Interviewer: The target is a DUF7041 domain-containing protein from Araneus ventricosus, possibly a single domain of it: MPNSADIRLSESSNSSADVSAVAIKTPAFWSDKPELWFAQLESQFALGNIPVDSTKFHYVIATLNSDDLTCVSDLVLNPFQTDSYNSLKTRLIAQNADSESVRLRKLLSGMELGDKKPSTLLYAMKSLASDGISPELLKSLWMQRLPIQIQQILSVSGDNLQALSKMADSIFEIS

The starting design is a 69-residue minibinder: SLSPEEKERKIEELRRLAEEAPNELLRRLFLLPIEALKEGDGEEIIDFVIEKFKEYDEEFKEEEERAAQ

The two are predicted to dock like this:
């Protein structure tokens, strides 16, 4: 059972007024779920009473990794705009539409059958893929992880993916 | 909130970091918070922002040093 890394916390409250003392506590930018990340961040900006555009801009920049910073560097290098936060938000959401290709690489490189059933692997792959890849691509990636004998049997079937996963389980169990 | 002396020290720190920055991107990053601080905004997040921008600065400087070898 892993211990939390938060064993040393500092408490900086000696004020009775909590309205202006609410600290922004947000995780680093979530490139795989940028809309959810901005939704929670904007809720924190409202609670912390941070309405100013440039402050939001600086904060978001500070949450990025170096790769994401490089991708939005033109927004920092251009003259100031009246809507810099929304420009940055729009760019980061659009830029991370390529999260499908990142998730695809994870599906290709990080998912192994091991001692799992084929249907269990398929469920894990569906969870990682969310709605970001086509069912045909998901099927192809999943089948590539199965023993070649199972792949060959499944490739001649016209069944849907759910039926194929059950068939794969049956073949896997008797092999 | 920051005292006037603390605010001025942070503005001076940001200007120094910008002057020593390895490239134009970092220079602009260090200068951007100054305007907000002068208007009294963003004081509650400024330490976080400065720390993260210093991390970028270190990464870019290390990369330049490796490329120069």
């Amino acid at each position: 059972m892993p211990n939390s890394a938060d064993i040393r916390l500092s408490e900086s409250s000696n004020s009775s007024a909590d309205v202006s003392a609410v600290a922004i506590k947000t995780p680093a930018f979530w490139s795989d779920k940028p809309e959810l990340w901005f939704a929670q961040l904007e809720s924190q900006f409202a609670l912390g009473n941070i309405p100013v555009d440039s402050t939001k801009f600086h904060y978001v920049i500070a949450t990025l990794n170096s790769d994401d910073l490089t991708c939005v560097s033109d927004l920092v290098l251009n003259p100031f705009q009246t809507d810099s936060y929304n420009s940055l938000k729009t760019r980061l959401i659009a830029q991370n539409a390529d999260s499908e290709s990142v998730r695809l690489r994870k599906l290709l490189s990080g998912m192994e059958l091991g001692d799992k059933k084929p249907s269990t692997l398929l469920y894990a792959m569906k969870s990682l893929a969310s709605d970001g890849i086509s069912p045909e691509l998901l099927k192809s990636l999943w089948m590539q992880r199965l023993p070649i004998q199972i792949q060959q049997i499944l490739s001649v079937s016209g069944d849907n993916l759910q039926a194929l996963s059950k068939m794969a389980d049956s073949i896997f169990e008797i092999s | 909130s920051l005292s006037p002396e603390e605010k001025e020290r942070k503005i001076e720190e940001l200007r120094r970091l910008a002057e020593e920055a390895p490239n134009e991107l970092l220079r602009r990053l260090f200068l951007l918070p100054i305007e907000a601080l002068k208007e009294g905004d963003g004081e509650e997040i400024i330490d976080f922002v400065i720390e993260k921008f210093k991390e970028y600065d270190e990464e870019f400087k290390e990369e330049e040093e490796r490329a120069a070898q």

Where do they meet?

Designer: On a mostly helical patch. The binder's helix 2 covers target F57, H58, L69, V76 and L77, the following loop reaches target I50, V52 and T55, and helix 3 runs from target H58 to L69. Nothing here is measured; both the structures and the effects on binding are computed.

Interviewer: Binder loop residue I45 touches target I24, T55 and Y59. Is I45T better, worse or the same for binding?

Designer: Far better, by prediction, so it becomes the parent sequence, the base for further swaps. T45 keeps only target Y59, while binder G42 gains a backbone hydrogen bond to target T55. Binder F60 reaches target L69, and binder L25 leaves target L77. The smaller side chain may let the loop settle closer.

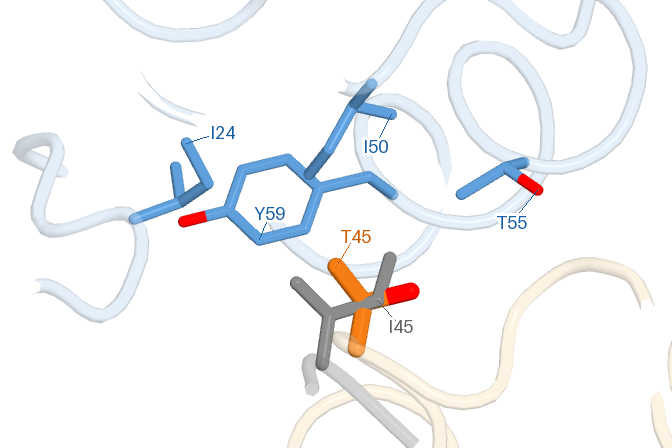
I45T near target I24, T55 and Y59, with the old side chain gray, the new one orange and target residues blue. In every panel, a dashed line is a polar contact in that particular model; the description keeps to bonds found in a majority of the models.

Interviewer: L25 in helix 2 rests on target L69, S73 and V76, and K52 in helix 3 on target A62. Would L25G with K52F lose grip?

Designer: Yes, its predicted grip loosens greatly, and no reliable pose emerges. Glycine removes a hydrophobic side chain and may destabilize the helix, though either swap could be responsible.

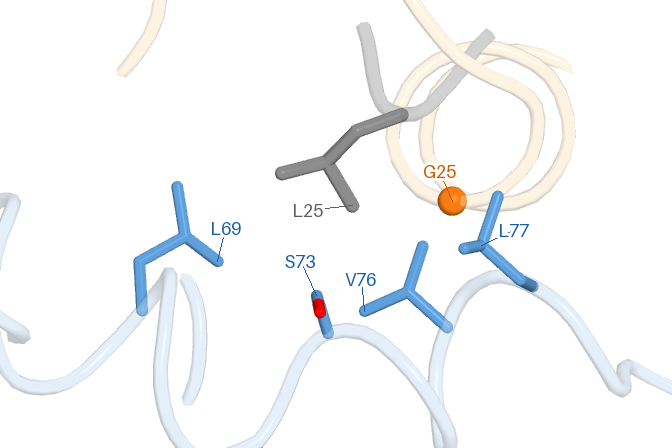
L25G laid onto the parent's pose, near target L69, S73 and V76.

Interviewer: Could G42Y with K52Y weaken the interaction? They alter the loop glycine bonded to target T55 and the lysine against target A62.

Designer: Yes, severe weakening is predicted, with no convincing placement. Tyrosine may crowd the loop, but both variants with an aromatic residue at binder position 52 fare badly, so the cause is unresolved.

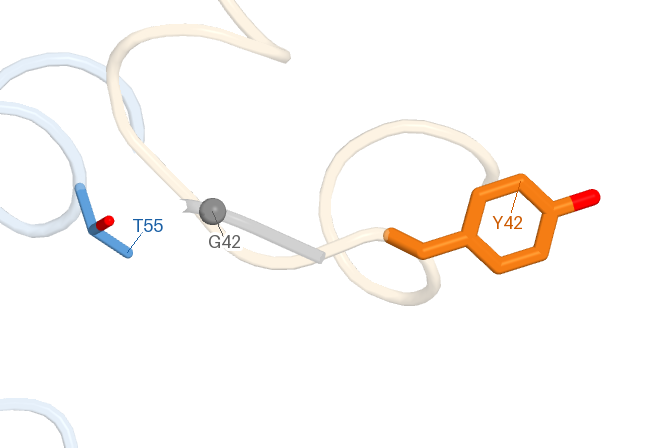
G42Y laid onto the parent's pose, beside target T55.

Interviewer: R28 in helix 2 leans on target L77. How does R28E compare with the parent sequence?

Designer: It is predicted to be worse. Glutamate still touches target L77, so the contacts don't explain it; the charge reversal may matter.

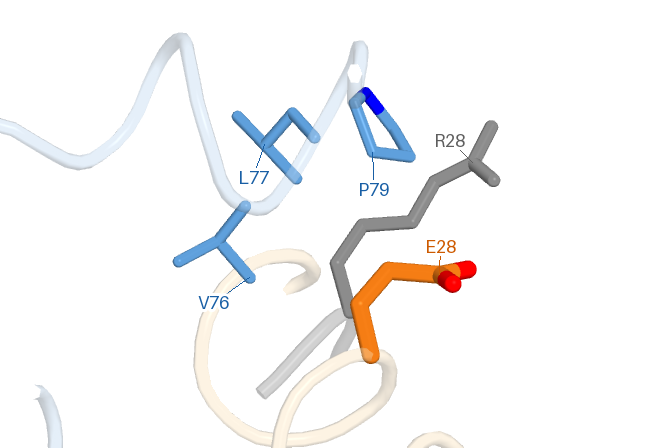
R28E near target V76, L77 and P79.

Interviewer: E59 in helix 3 hydrogen-bonds to target S66. Would E59Y loosen the hold?

Designer: Yes, the modelled hold loosens. Tyrosine lies against target S66 without the bond, and binder F60 loses target L69. A carboxylate is probably the better partner for that serine.

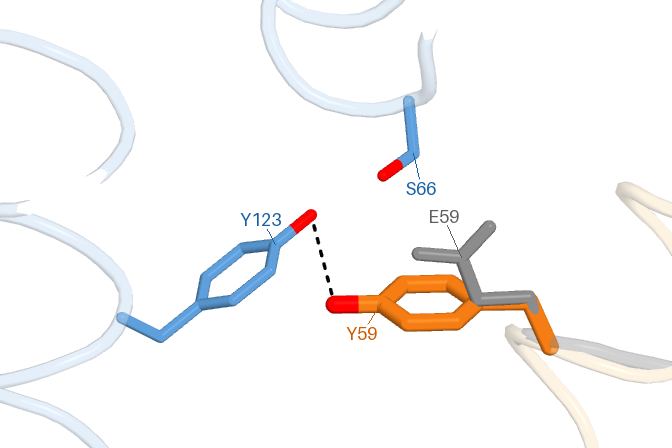
E59Y near target S66 and Y123, with the old binder laid onto the new pose.

Interviewer: Binder loop residue E44 touches target I50. Could E44Y weaken binding?

Designer: Yes, a large loss is expected. Tyrosine meets target V22 instead, and binder P33 gains contact with target H58. The ring may be too bulky for glutamate's place.

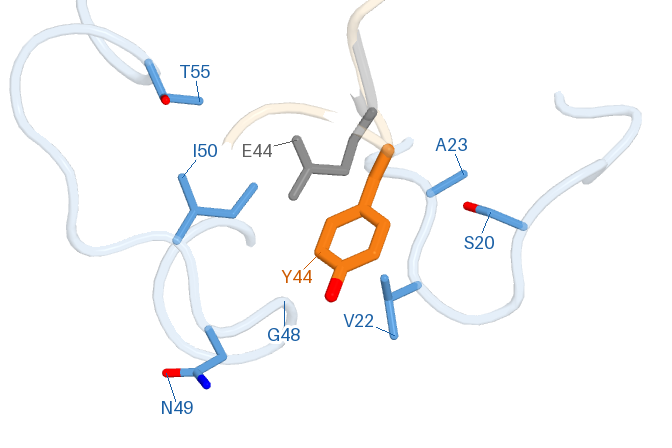
E44Y near target V22, N49 and I50.

Interviewer: Y56 in helix 3 hydrogen-bonds to the backbone of target I61 and L64, and touches target L64 and L69. Is Y56I better, worse or the same?

Designer: Far worse in the prediction, with no dependable pose. Isoleucine cannot make those bonds, and its branching next to the backbone may suit this helical site poorly.

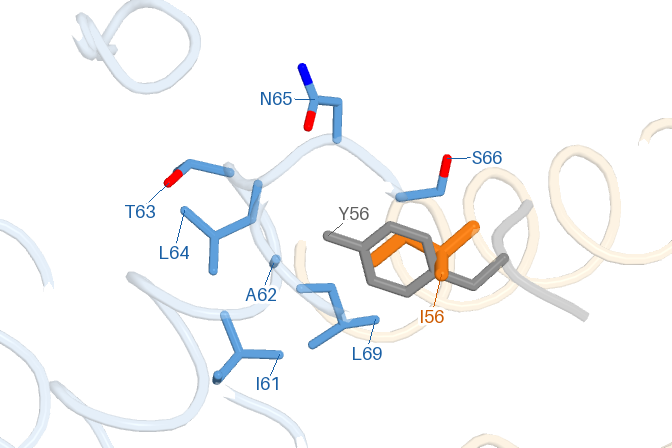
Y56I near target I61, L64 and L69.

Interviewer: A36 in helix 2 only grazes target S54 and H58. Would A36S lose grip?

Designer: No, its predicted grip tightens, and A36S joins I45T in the parent sequence. Serine hydrogen-bonds to target S54, although binder F60 loses target L69. The hydroxyl seems to turn a near miss into a polar contact with little added bulk.

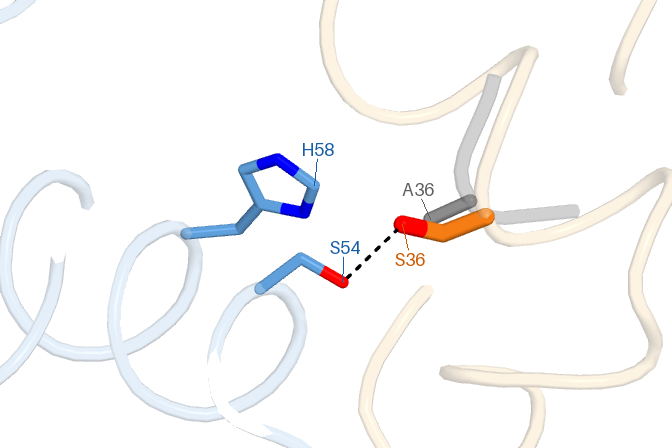
A36S beside target S54 and H58.

Interviewer: P33 in helix 2 brushes target H58, and F53 in helix 3 covers target I61 and A62. Could P33H with F53Q weaken the interaction?

Designer: Yes, the model has it much weaker, and its placement is uncertain. Polar glutamine may be a poor cover for that hydrophobic spot, but the histidine could also contribute.

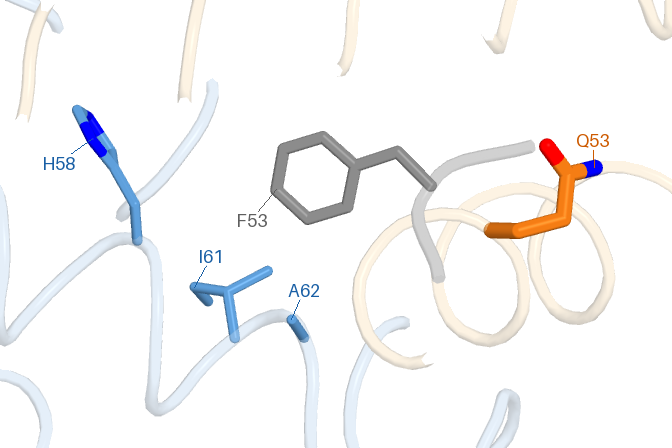
F53Q laid onto the parent's pose, near target H58, I61 and A62.

Interviewer: How does F53M alone compare, replacing that ring over target I61 and A62?

Designer: It is predicted to be far worse. Methionine makes no lasting target contact, suggesting that the ring's shape and rigidity matter as well as its hydrophobicity.

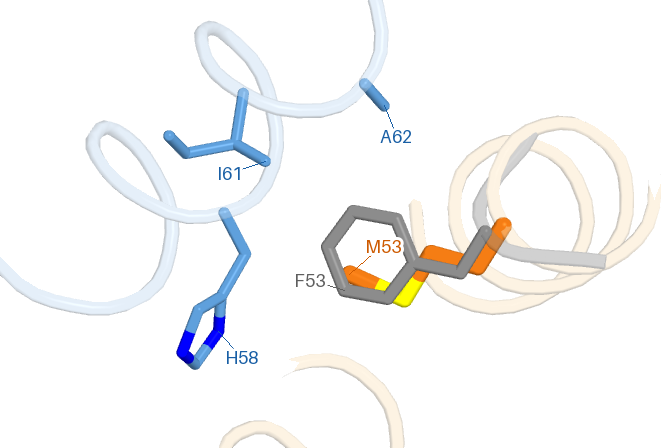
F53M near target H58, I61 and A62.

Interviewer: L26 in helix 2 has no consistent target contact. Would L26M loosen the hold?

Designer: No, the computed hold stays about the same, and the parent sequence keeps leucine. Methionine doesn't engage the target either, which probably explains the tolerance.

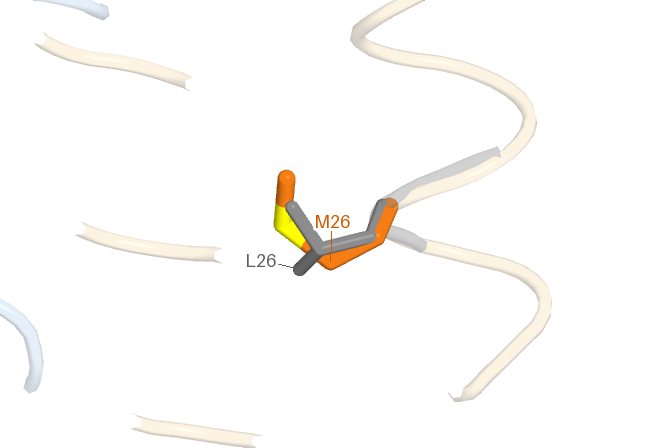
L26M, with no target residue close enough to draw.

Interviewer: L29 in helix 2 touches target L69 and V76, and binder K52 touches target A62. Could L29I with K52Q weaken binding?

Designer: Yes, weaker binding is expected. Isoleucine keeps target L69 but loses V76, while glutamine retains target A62. Binder V49 loses target H58, and binder L32 gains target F57. Leucine's shape may fit better, though neither swap is isolated.

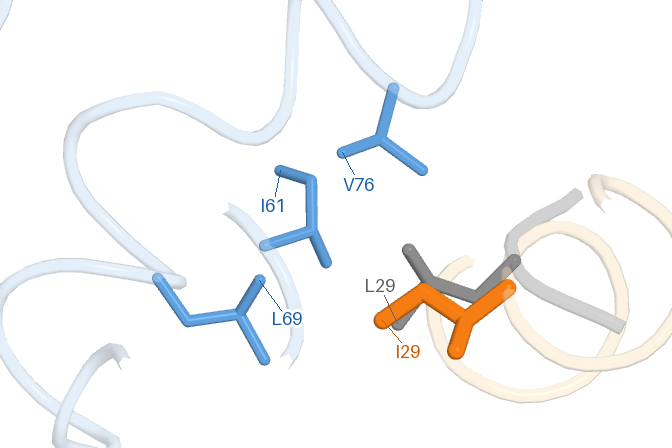
L29I near target I61, L69 and V76.

Interviewer: Binder Y56 bonds to the target backbone at I61 and L64 and touches target L69, while E63, further along helix 3, has no stable contact. Is Y56L with E63R better, worse or the same?

Designer: Better, by prediction, and both enter the parent sequence. Leucine sits against target N65, S66 and L69. Arginine hydrogen-bonds to target S66 and forms a salt bridge with target D67. Binder E59 and F60 also settle against target S66, and binder L32 against target F57. So tyrosine's bonds appear dispensable here. Leucine may fit the helix better than isoleucine, or arginine may offset a loss; the credit can't be divided.

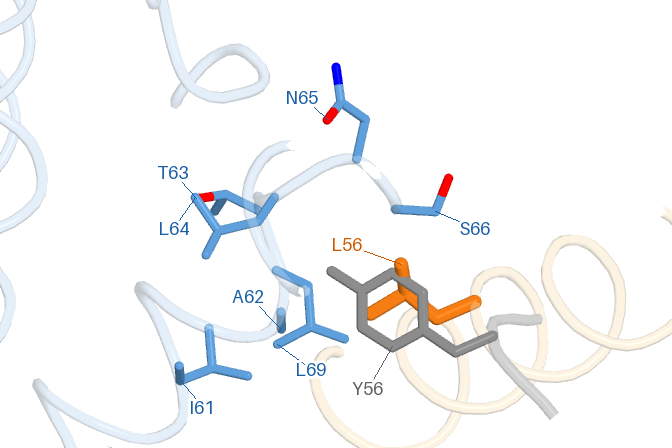
Y56L near target N65, S66 and L69.

Interviewer: Binder E44 touches target I50, and V49 in helix 3 touches target H58. Would E44H with V49E lose grip?

Designer: Yes, the predicted grip loosens sharply, and the pose shifts. Histidine finds no stable partner, and glutamate only skims target L108. Binder R28 leaves target L77, and the hydrogen bonds to target H58 and S54 disappear. Burying a charge at binder position 49 may be costly, but losing E44 could matter too.

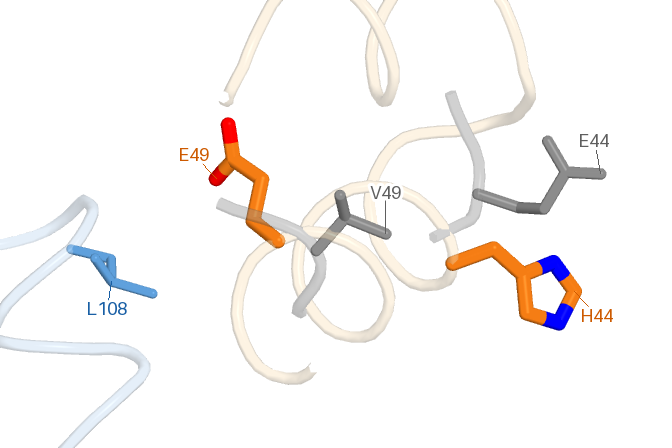
V49E and E44H with target L108, the old binder laid onto the new pose.

Interviewer: Binder S36 and E59 hydrogen-bond to target S54 and S66, respectively. Could S36R with E59M weaken the interaction?

Designer: Yes, the predicted loss is large, with no trustworthy pose. Arginine may crowd serine's spot, and methionine cannot replace glutamate's bond; either might account for it.

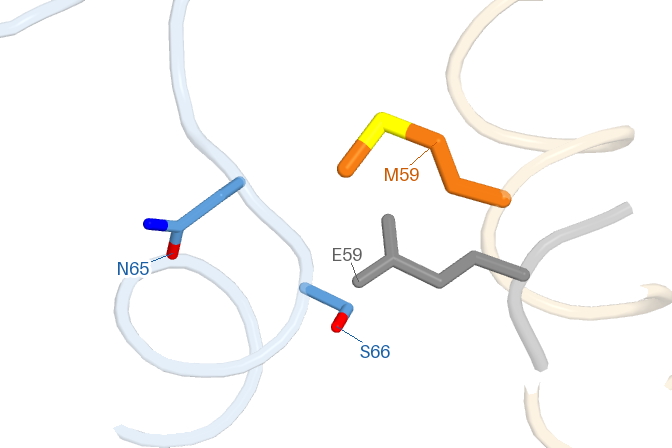
E59M near target N65 and S66.

Interviewer: Binder E59 both bonds to and rests against target S66. How does E59K compare with the parent sequence?

Designer: Far worse, in the model. Lysine holds no steady contact, and binder L32 loses target F57. As with tyrosine and methionine, the missing carboxylate is a plausible cause, and lysine might also repel binder R63.

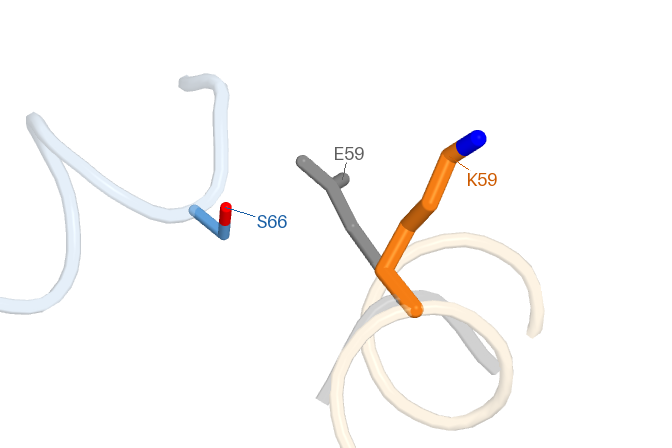
E59K beside target S66.

Interviewer: Which design comes out best overall?

Designer: The one carrying I45T, A36S, Y56L and E63R, predicted to bind far better than the start, with a confidently modelled interface: SLSPEEKERKIEELRRLAEEAPNELLRRLFLLPIESLKEGDGEETIDFVIEKFKELDEEFKEREERAAQ

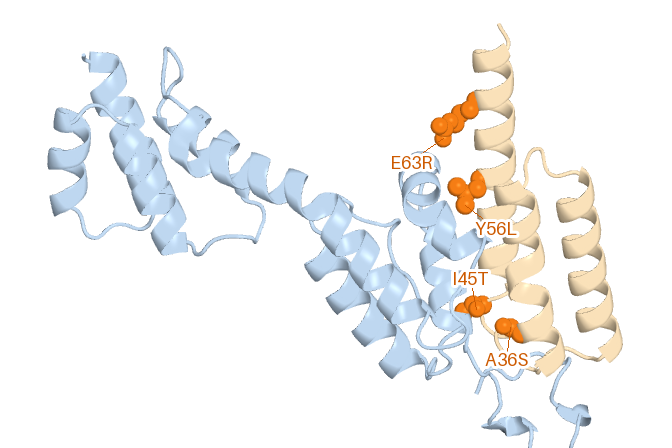
The final complex, with the target pale blue, the binder pale orange and side chains that differ from the start as orange spheres.

Interviewer: What does this target want from a binder?

Designer: The predictions favor a closely fitted hydrophobic center. Binder L25 and L29 cover target L69 and V76, binder L32 and V49 meet target H58, and binder F48 and F53 lie around target A62, with the ring at 53 strongly preferred to methionine.

Around that center, they favor small binder residues near the loop: serine at 36 for target S54, glycine at 42 with its backbone bond to target T55, and threonine at 45 against target Y59. They also favor keeping binder R28 and E44. At target S66 and D67, they favor glutamate at binder position 59, plus leucine at 56 paired with arginine at 63.

They argue against tyrosine at 44, isoleucine at 56, glutamate at 28 and removing the carboxylate at 59. Glycine at 25, a charge at 49 and bulky residues at 36, 42 or 52 also look risky, though that evidence comes only from paired swaps.